Mutational analysis of a minibinder against a bacterial thioredoxin-dependent peroxiredoxin

Target peroxiredoxin sequence: MKLTAGQPAPDFKLTDQHGNEITLQQLKGSKVLLYFYPKANTPGCTIQACSLRDHWNELKKKGVTILGVSPDAPAAQKKFSDRYELNFPLLADTERHAAEAYGVWDKKSLYGKLFFGIIRSSFLIDEDGILIGVWYKVKPAETAGNALDLL

Starting binder sequence: GLSPEEKLKNLVEKKAKLIEEVDVDPEIAIELYPSPVEDHKDDGKKLLKRDKELLKIVEGESDEEFKKKYPKAKGVDRGYIVRLLKRSIKVLQ

Predicted starting complex, target first:
Amino acid sequence: MKLTAGQPAPDFKLTDQHGNEITLQQLKGSKVLLYFYPKANTPGCTIQACSLRDHWNELKKKGVTILGVSPDAPAAQKKFSDRYELNFPLLADTERHAAEAYGVWDKKSLYGKLFFGIIRSSFLIDEDGILIGVWYKVKPAETAGNALDLL
Amino acid sequence: GLSPEEKLKNLVEKKAKLIEEVDVDPEIAIELYPSPVEDHKDDGKKLLKRDKELLKIVEGESDEEFKKKYPKAKGVDRGYIVRLLKRSIKVLQ
Repeated sequence: MKLTAGQPAPDFKLTDQHGNEITLQQLKGSKVLLYFYPKANTPGCTIQACSLRDHWNELKKKGVTILGVSPDAPAAQKKFSDRYELNFPLLADTERHAAEAYGVWDKKSLYGKLFFGIIRSSFLIDEDGILIGVWYKVKPAETAGNALDLL
Repeated sequence: GLSPEEKLKNLVEKKAKLIEEVDVDPEIAIELYPSPVEDHKDDGKKLLKRDKELLKIVEGESDEEFKKKYPKAKGVDRGYIVRLLKRSIKVLQ
């Protein structure tokens, strides 16, 4: 089910690439830019992650914590993070529970065949855990700018 | 007809565009290749022959030569096209 701004952001409890457990509850008191990508270490996902890395200081000055989410296991997320010197947590949603809760695990079509996949999306969550920005089918390079335009 | 080099160029550019437009895990795109709708409408013998020929061409190139030949094919590299063609040959044999 697609989310809209003004509603509570769904909870999550996920492991980052370093083995740390990250929950939405822990992050209350700061804004969160939570984004979903289909697969670590692929061209679109790399563009997106590197763009966010390059805007990290600007977002931090506006009180924003960046979190990336994909179905990749923590080891794959760590290889991705190390390779591109990413400076924010990459959360392993291996069972796709967070993707389902955020409405980003959905039907895609290729060659007239249906399959389920991650819809590249981003969510800006305020200090109280309320969605203030929602972008489904976001372009990799636009993710940081979309959030900054609201701040 | 098209030369083998032109056929390879068309394949490379078509697959790069498809991955970008669908925003799909590129490995899923390999698993679904060849498409009976997009890639062939006849029996698989013509496609098998073509893809064997294209594999020989792309295997004979360096990564750097490939990048120079296909600057518009963002999101696919030489190794991706090799895997795609090997998948096609395996399926169609």

All structures and binding effects described here are predicted by computation and have not been measured in the laboratory.

1. The predicted effect of Lys52Glu is weaker binding than that of the starting design, which is the initial template. Binder Lys52, in helix 3, makes no lasting contact with the target, yet the mutant cannot be placed on the target reliably. The contacts do not explain the cost of this charge reversal.

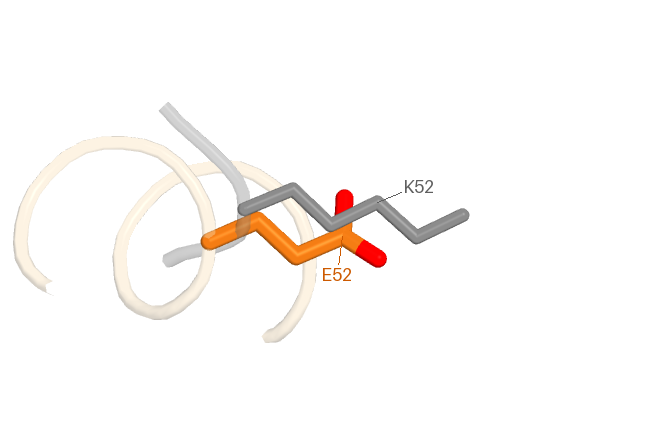
Lys52Glu overlaid on the template pose, with the old side chain gray and the new one orange; target residues, blue in other close-ups, are too distant to appear. Here and below, any dashes link polar atoms that lie close in one sampled model; the text goes by what most predictions agree on, which may be fewer bonds.

2. Due to Asp23Gln, the predicted interaction is undermined. In the loop after binder helix 1, Asp23 forms a backbone hydrogen bond to target Lys108 and lies against target Arg120 in a salt bridge. The mutant has no dependable binding mode, plausibly because a neutral amide cannot replace the carboxylate paired with arginine.

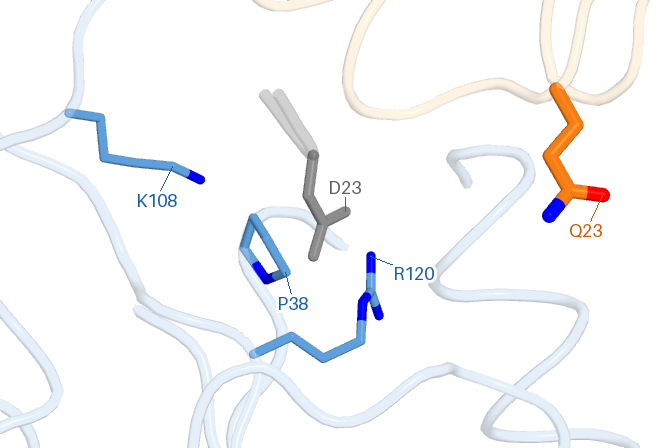
Asp23Gln overlaid on the template pose, with target Pro38, Lys108 and Arg120.

3. Versus the template, Leu32Lys is predicted to bind about equally well. Leu32, in binder helix 2, rests on target Leu110 and Tyr111, whereas the lysine meets target Phe115. Its long aliphatic stem may exchange one nonpolar contact for another. The template is unchanged.

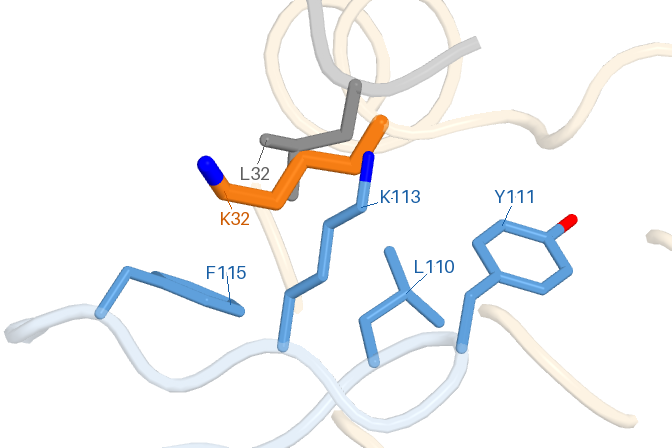
Leu32Lys with target Leu110, Tyr111, Lys113 and Phe115.

4. Glu38Arg is expected to make binding neither stronger nor weaker, and is not kept. Glu38, in binder helix 2, touches target Tyr111, while the arginine finds no stable partner. The glutamate contact therefore appears to contribute little.

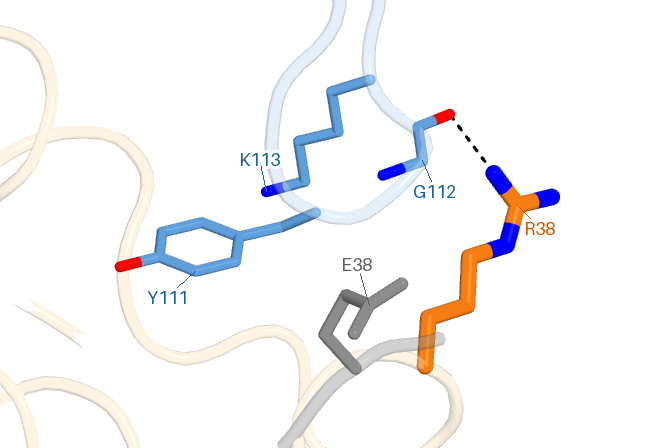
Glu38Arg with target Tyr111, Gly112 and Lys113, the template overlaid on the mutant pose.

5. Leu18Glu + Ile28Glu + Tyr33Phe undermines the modelled interaction. In the template, Leu18 of helix 1 contacts target Leu110 and Tyr111; in helix 2, Ile28 meets target Phe115 and Tyr33 grazes target Tyr111. The mutant's placement is uncertain. Carboxylates beside these largely nonpolar groups are a plausible cause, but the mutations are not separated here.

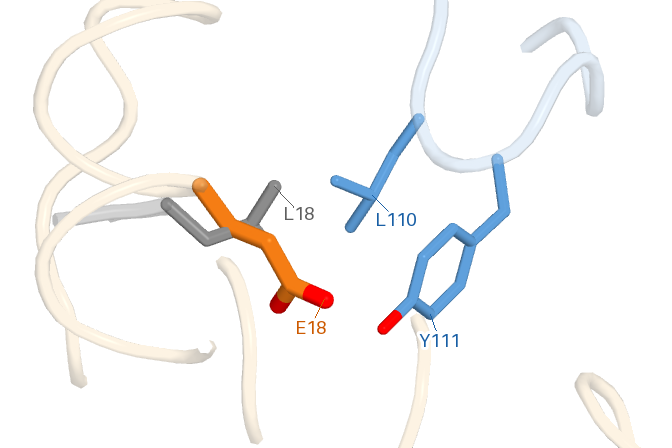
Leu18Glu with target Leu110 and Tyr111.

6. Compared with the template, Pro26Leu is expected to bind worse. Pro26 begins binder helix 2 and sits against target Thr42, and no well-defined complex emerges with leucine. Proline's rigid ring may help set the turn from the binding loop into the helix.

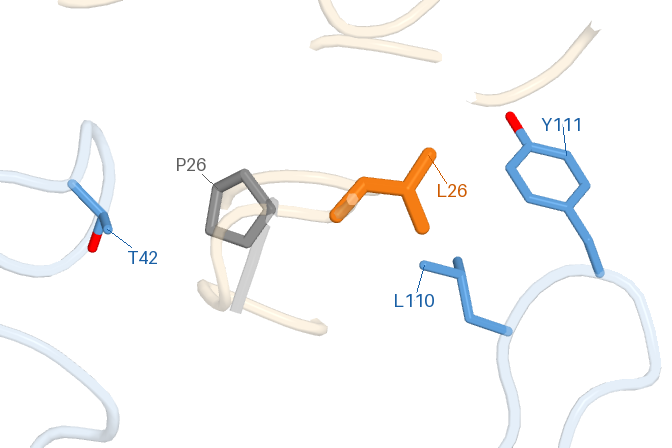
Pro26Leu with target Thr42, Leu110 and Tyr111.

7. The expected effect of Leu32Ser is that binding gets weaker. A small polar group replaces the leucine lying on target Leu110 and Tyr111, and the binder's orientation becomes unreliable. Since lysine is tolerated in this same template, serine may simply be too short to cover the nonpolar surface.

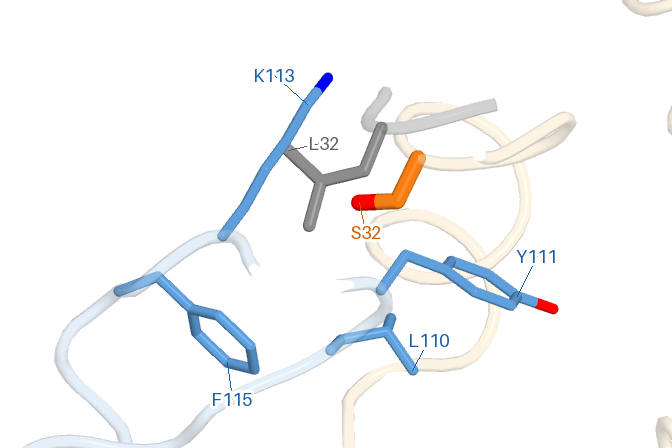
Leu32Ser with target Leu110, Tyr111, Lys113 and Phe115.

8. Due to Ala29Val, the computed interaction is undermined. Ala29, in binder helix 2, only brushes target Leu110 and Tyr111, and the mutant yields no trustworthy complex. A β-branched side chain may crowd this spot or suit the helix less well than alanine.

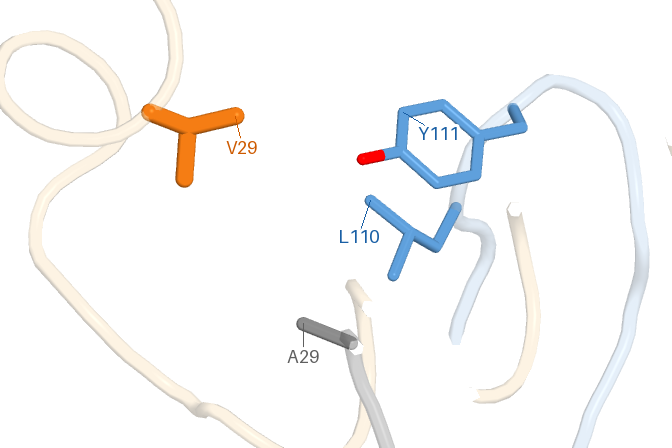
Ala29Val overlaid on the template pose, with target Leu110 and Tyr111.

9. Versus the template, Lys15Gln is predicted to bind far better. Both side chains hydrogen bond to target Tyr111 from binder helix 1, and in the mutant, binder Val22 gains packing against target Phe115. A neutral amide may suit this lysine-rich part of the target better than another positive charge, although the modest contact changes do not fully explain so large a gain. This mutant becomes the template.

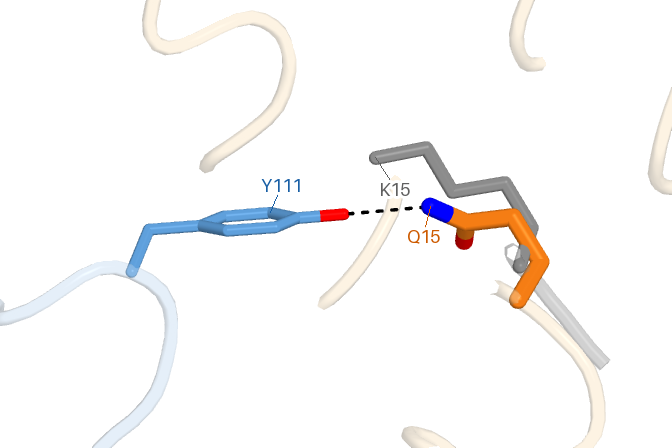
Lys15Gln with target Tyr111.

10. In the Gln15 template, the predicted effect of Leu32Lys is weaker binding. Binder Leu32 now reaches target Leu110, Tyr111, Lys113 and Phe115. Of these, lysine retains only Tyr111 and Phe115, and binder Val22 also loses contact with target Phe115. A mutation that is neutral in mutant 3 seems to become costly once the leucine is more fully engaged.

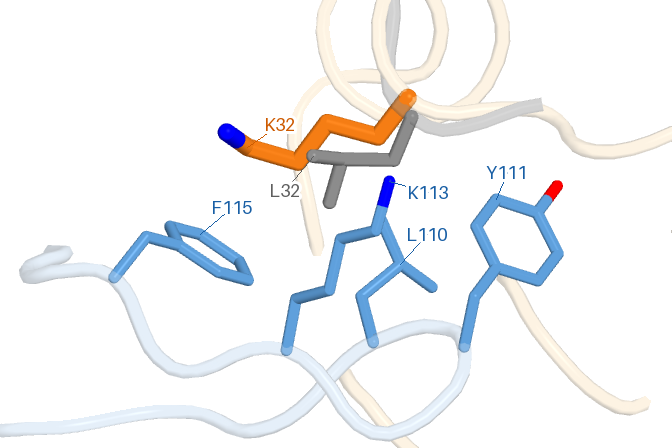
Leu32Lys with target Leu110, Tyr111, Lys113 and Phe115.

11. Due to Asp23Ser, the predicted interaction is undermined. Serine preserves the backbone hydrogen bond to target Lys108 but gives up both the packing and the salt bridge with target Arg120. Together with Asp23Gln, this suggests that a neutral polar group, short or long, is no substitute for the negative charge.

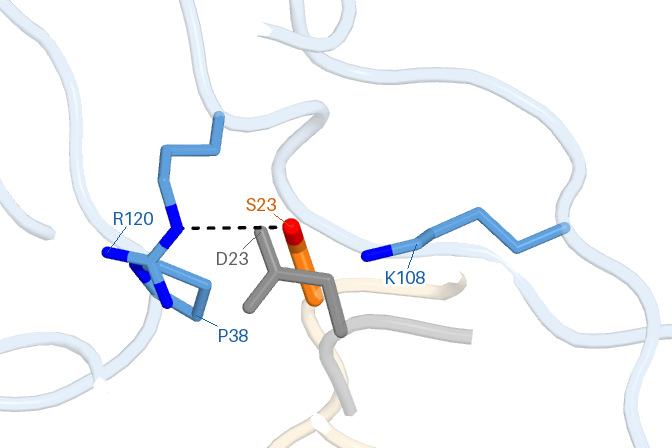
Asp23Ser with target Pro38, Lys108 and Arg120.

12. Relative to the template, Leu18Gln is expected to bind better, and it is carried forward. Glutamine lies against target Leu110 and Tyr111 just as leucine does, so the contacts offer no clear reason. Its methylene groups may maintain the packing while its amide faces solvent. Unlike the glutamate in mutant 5, it adds polarity without charge.

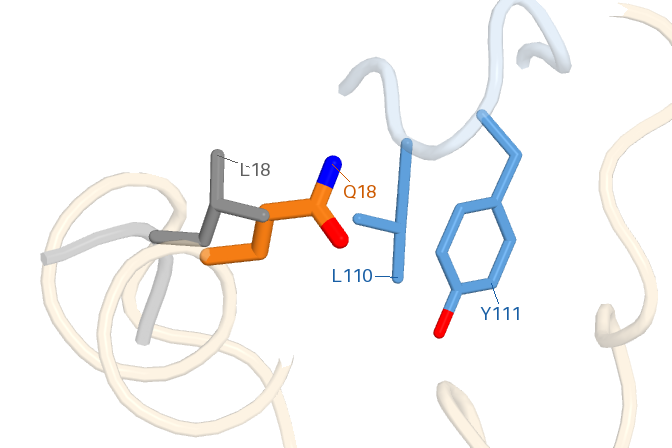
Leu18Gln with target Leu110 and Tyr111.

13. With Ile28Tyr + Pro34Ile + Pro36Ala, all in binder helix 2, the predicted effect is stronger binding. Tyr28 maintains the contact with target Phe115. Ile34 lacks the backbone hydrogen bond that Pro34 makes to target Lys113, and Ala36 only skims target Tyr111 and Lys113, whereas Pro36 rests on that lysine. Target Lys113 also loses its backbone hydrogen bond with binder Leu32, but gains a hydrogen bond with binder Ser35 and a salt bridge with binder Asp39. Removing the prolines may let the helix present these side chains better, although no single mutation can be credited. All three enter the template.

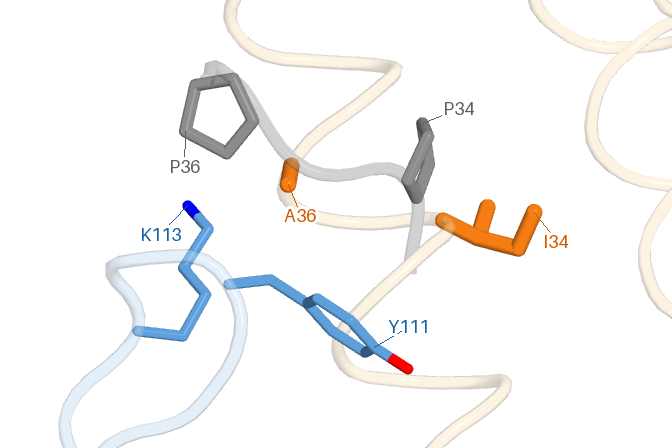
Pro34Ile and Pro36Ala with target Tyr111 and Lys113.

14. Tyr33Phe leaves the modelled interaction essentially undisturbed. Either ring lies against target Tyr111, so the binder's hydroxyl appears dispensable. This hints that the glutamates are the trouble in mutant 5, though that template differs. Tyr33 is retained in the binder.

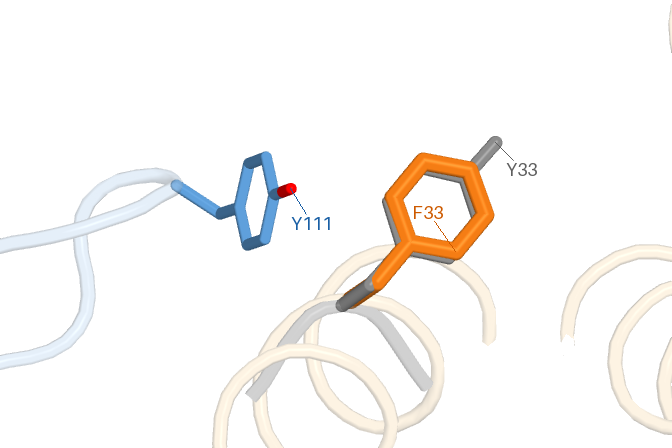
Tyr33Phe with target Tyr111.

15. Versus the template, Gln18Val + Leu32Met + Ala36Gln is predicted to bind far worse. Binder Val18 still meets target Leu110, and binder Gln36 settles against target Tyr111, which alanine only grazes. Binder Met32 keeps target Leu110, Tyr111 and Lys113 but no longer reaches Phe115. That loss may matter, as may valine's low helix propensity, but the individual effects are unresolved.

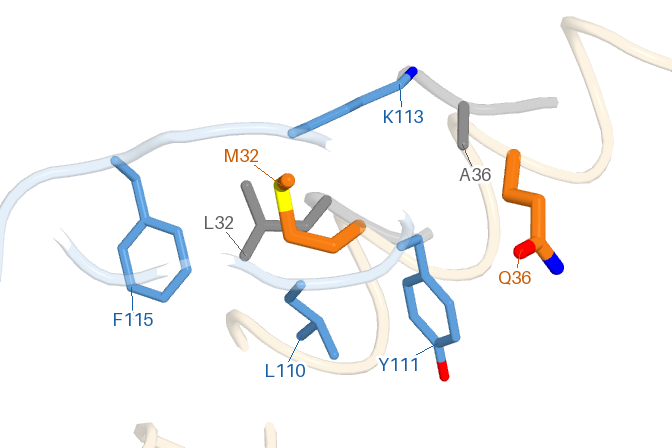
Leu32Met and Ala36Gln with target Leu110, Tyr111, Lys113 and Phe115.

16. For Val22Ile + Ala36Leu + Asp39Pro, the expected effect is much weaker binding. At the end of binder helix 1, Ile22 retains the backbone hydrogen bond and packing with target Lys108 but loses valine's contacts with target Leu110 and Phe115. Target Lys113 loses both its salt bridge to binder position 39 and its hydrogen bond to binder Ser35. New contacts with target Tyr111, through packing by binder Leu36 and Gln18 and a hydrogen bond from the latter, do not compensate. Proline may also distort helix 2, although no mutation is tested alone.

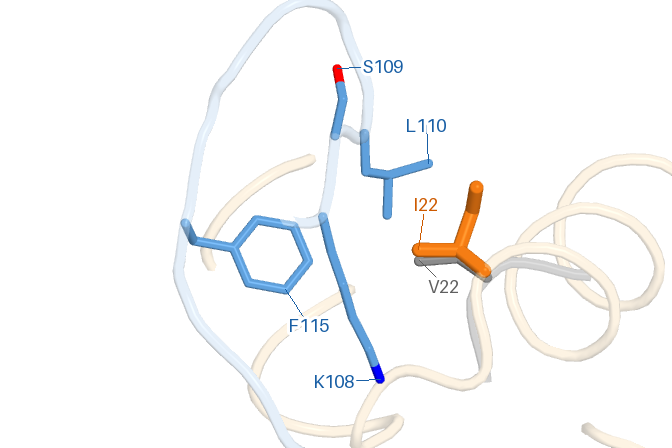
Val22Ile with target Lys108, Ser109, Leu110 and Phe115.

17. Due to Val22Lys + Pro26Ser + Leu32Lys, the predicted interaction is severely undermined. Binder Lys22 keeps the backbone hydrogen bond to target Lys108 and the contact with Leu110. It also touches target Ser109 and hydrogen bonds to its backbone, but no longer packs against target Lys108 or Phe115. Binder Ser26 loses proline's faint contact with target Thr42 and Pro43. Binder Lys32 holds target Leu110 and Phe115 but releases Tyr111 and Lys113, while binder Gln18 gains contact with target Tyr111. Poorer packing and added positive charge near the target's lysines may both contribute.

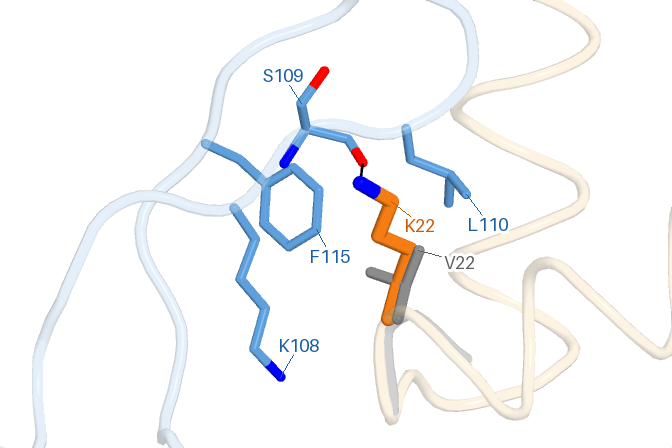
Val22Lys with target Lys108, Ser109, Leu110 and Phe115.

The best design overall is mutant 13, which differs from the start by Lys15Gln + Leu18Gln + Ile28Tyr + Pro34Ile + Pro36Ala. It is predicted to bind far better than the starting design, and its interface is modelled with confidence.

Final binder sequence: GLSPEEKLKNLVEKQAKQIEEVDVDPEYAIELYISAVEDHKDDGKKLLKRDKELLKIVEGESDEEFKKKYPKAKGVDRGYIVRLLKRSIKVLQ

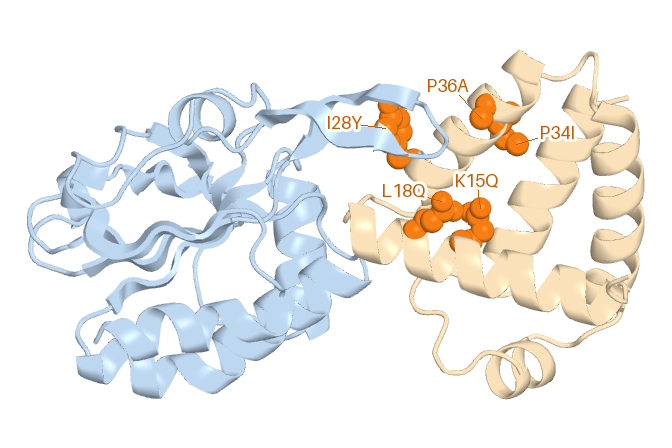
The final complex, with the target pale blue, the binder pale orange and the side chains that differ from the start shown as orange spheres.

The predictions favor a binder that covers target Leu110, Tyr111 and Phe115 with uncharged side chains. Binder Val22 and Leu32 supply aliphatic packing across this patch. Binder Tyr28 and Val24 meet target Phe115, and an aromatic ring at position 33, either tyrosine or phenylalanine, meets target Tyr111. In helix 1, glutamine is preferred to lysine at position 15, where it hydrogen bonds to target Tyr111, and to leucine at position 18, beside target Leu110.

Around this patch, the predictions favor acidic and polar partners for the target's basic residues. Binder Asp23 has the most direct support, pairing with target Arg120 while making, like Val22, a backbone hydrogen bond to target Lys108. Binder Asp25 pairs with target Lys39, and binder Ser35 and Asp39 engage target Lys113 from a stretch of helix free of proline. The changes to avoid are neutral residues at binder position 23, serine or lysine at 32, valine at 29 and replacement of Pro26, along with the unexplained Lys52Glu. Larger residues at 22 and proline at 39 are also suspect, although they appear only in combination with other mutations.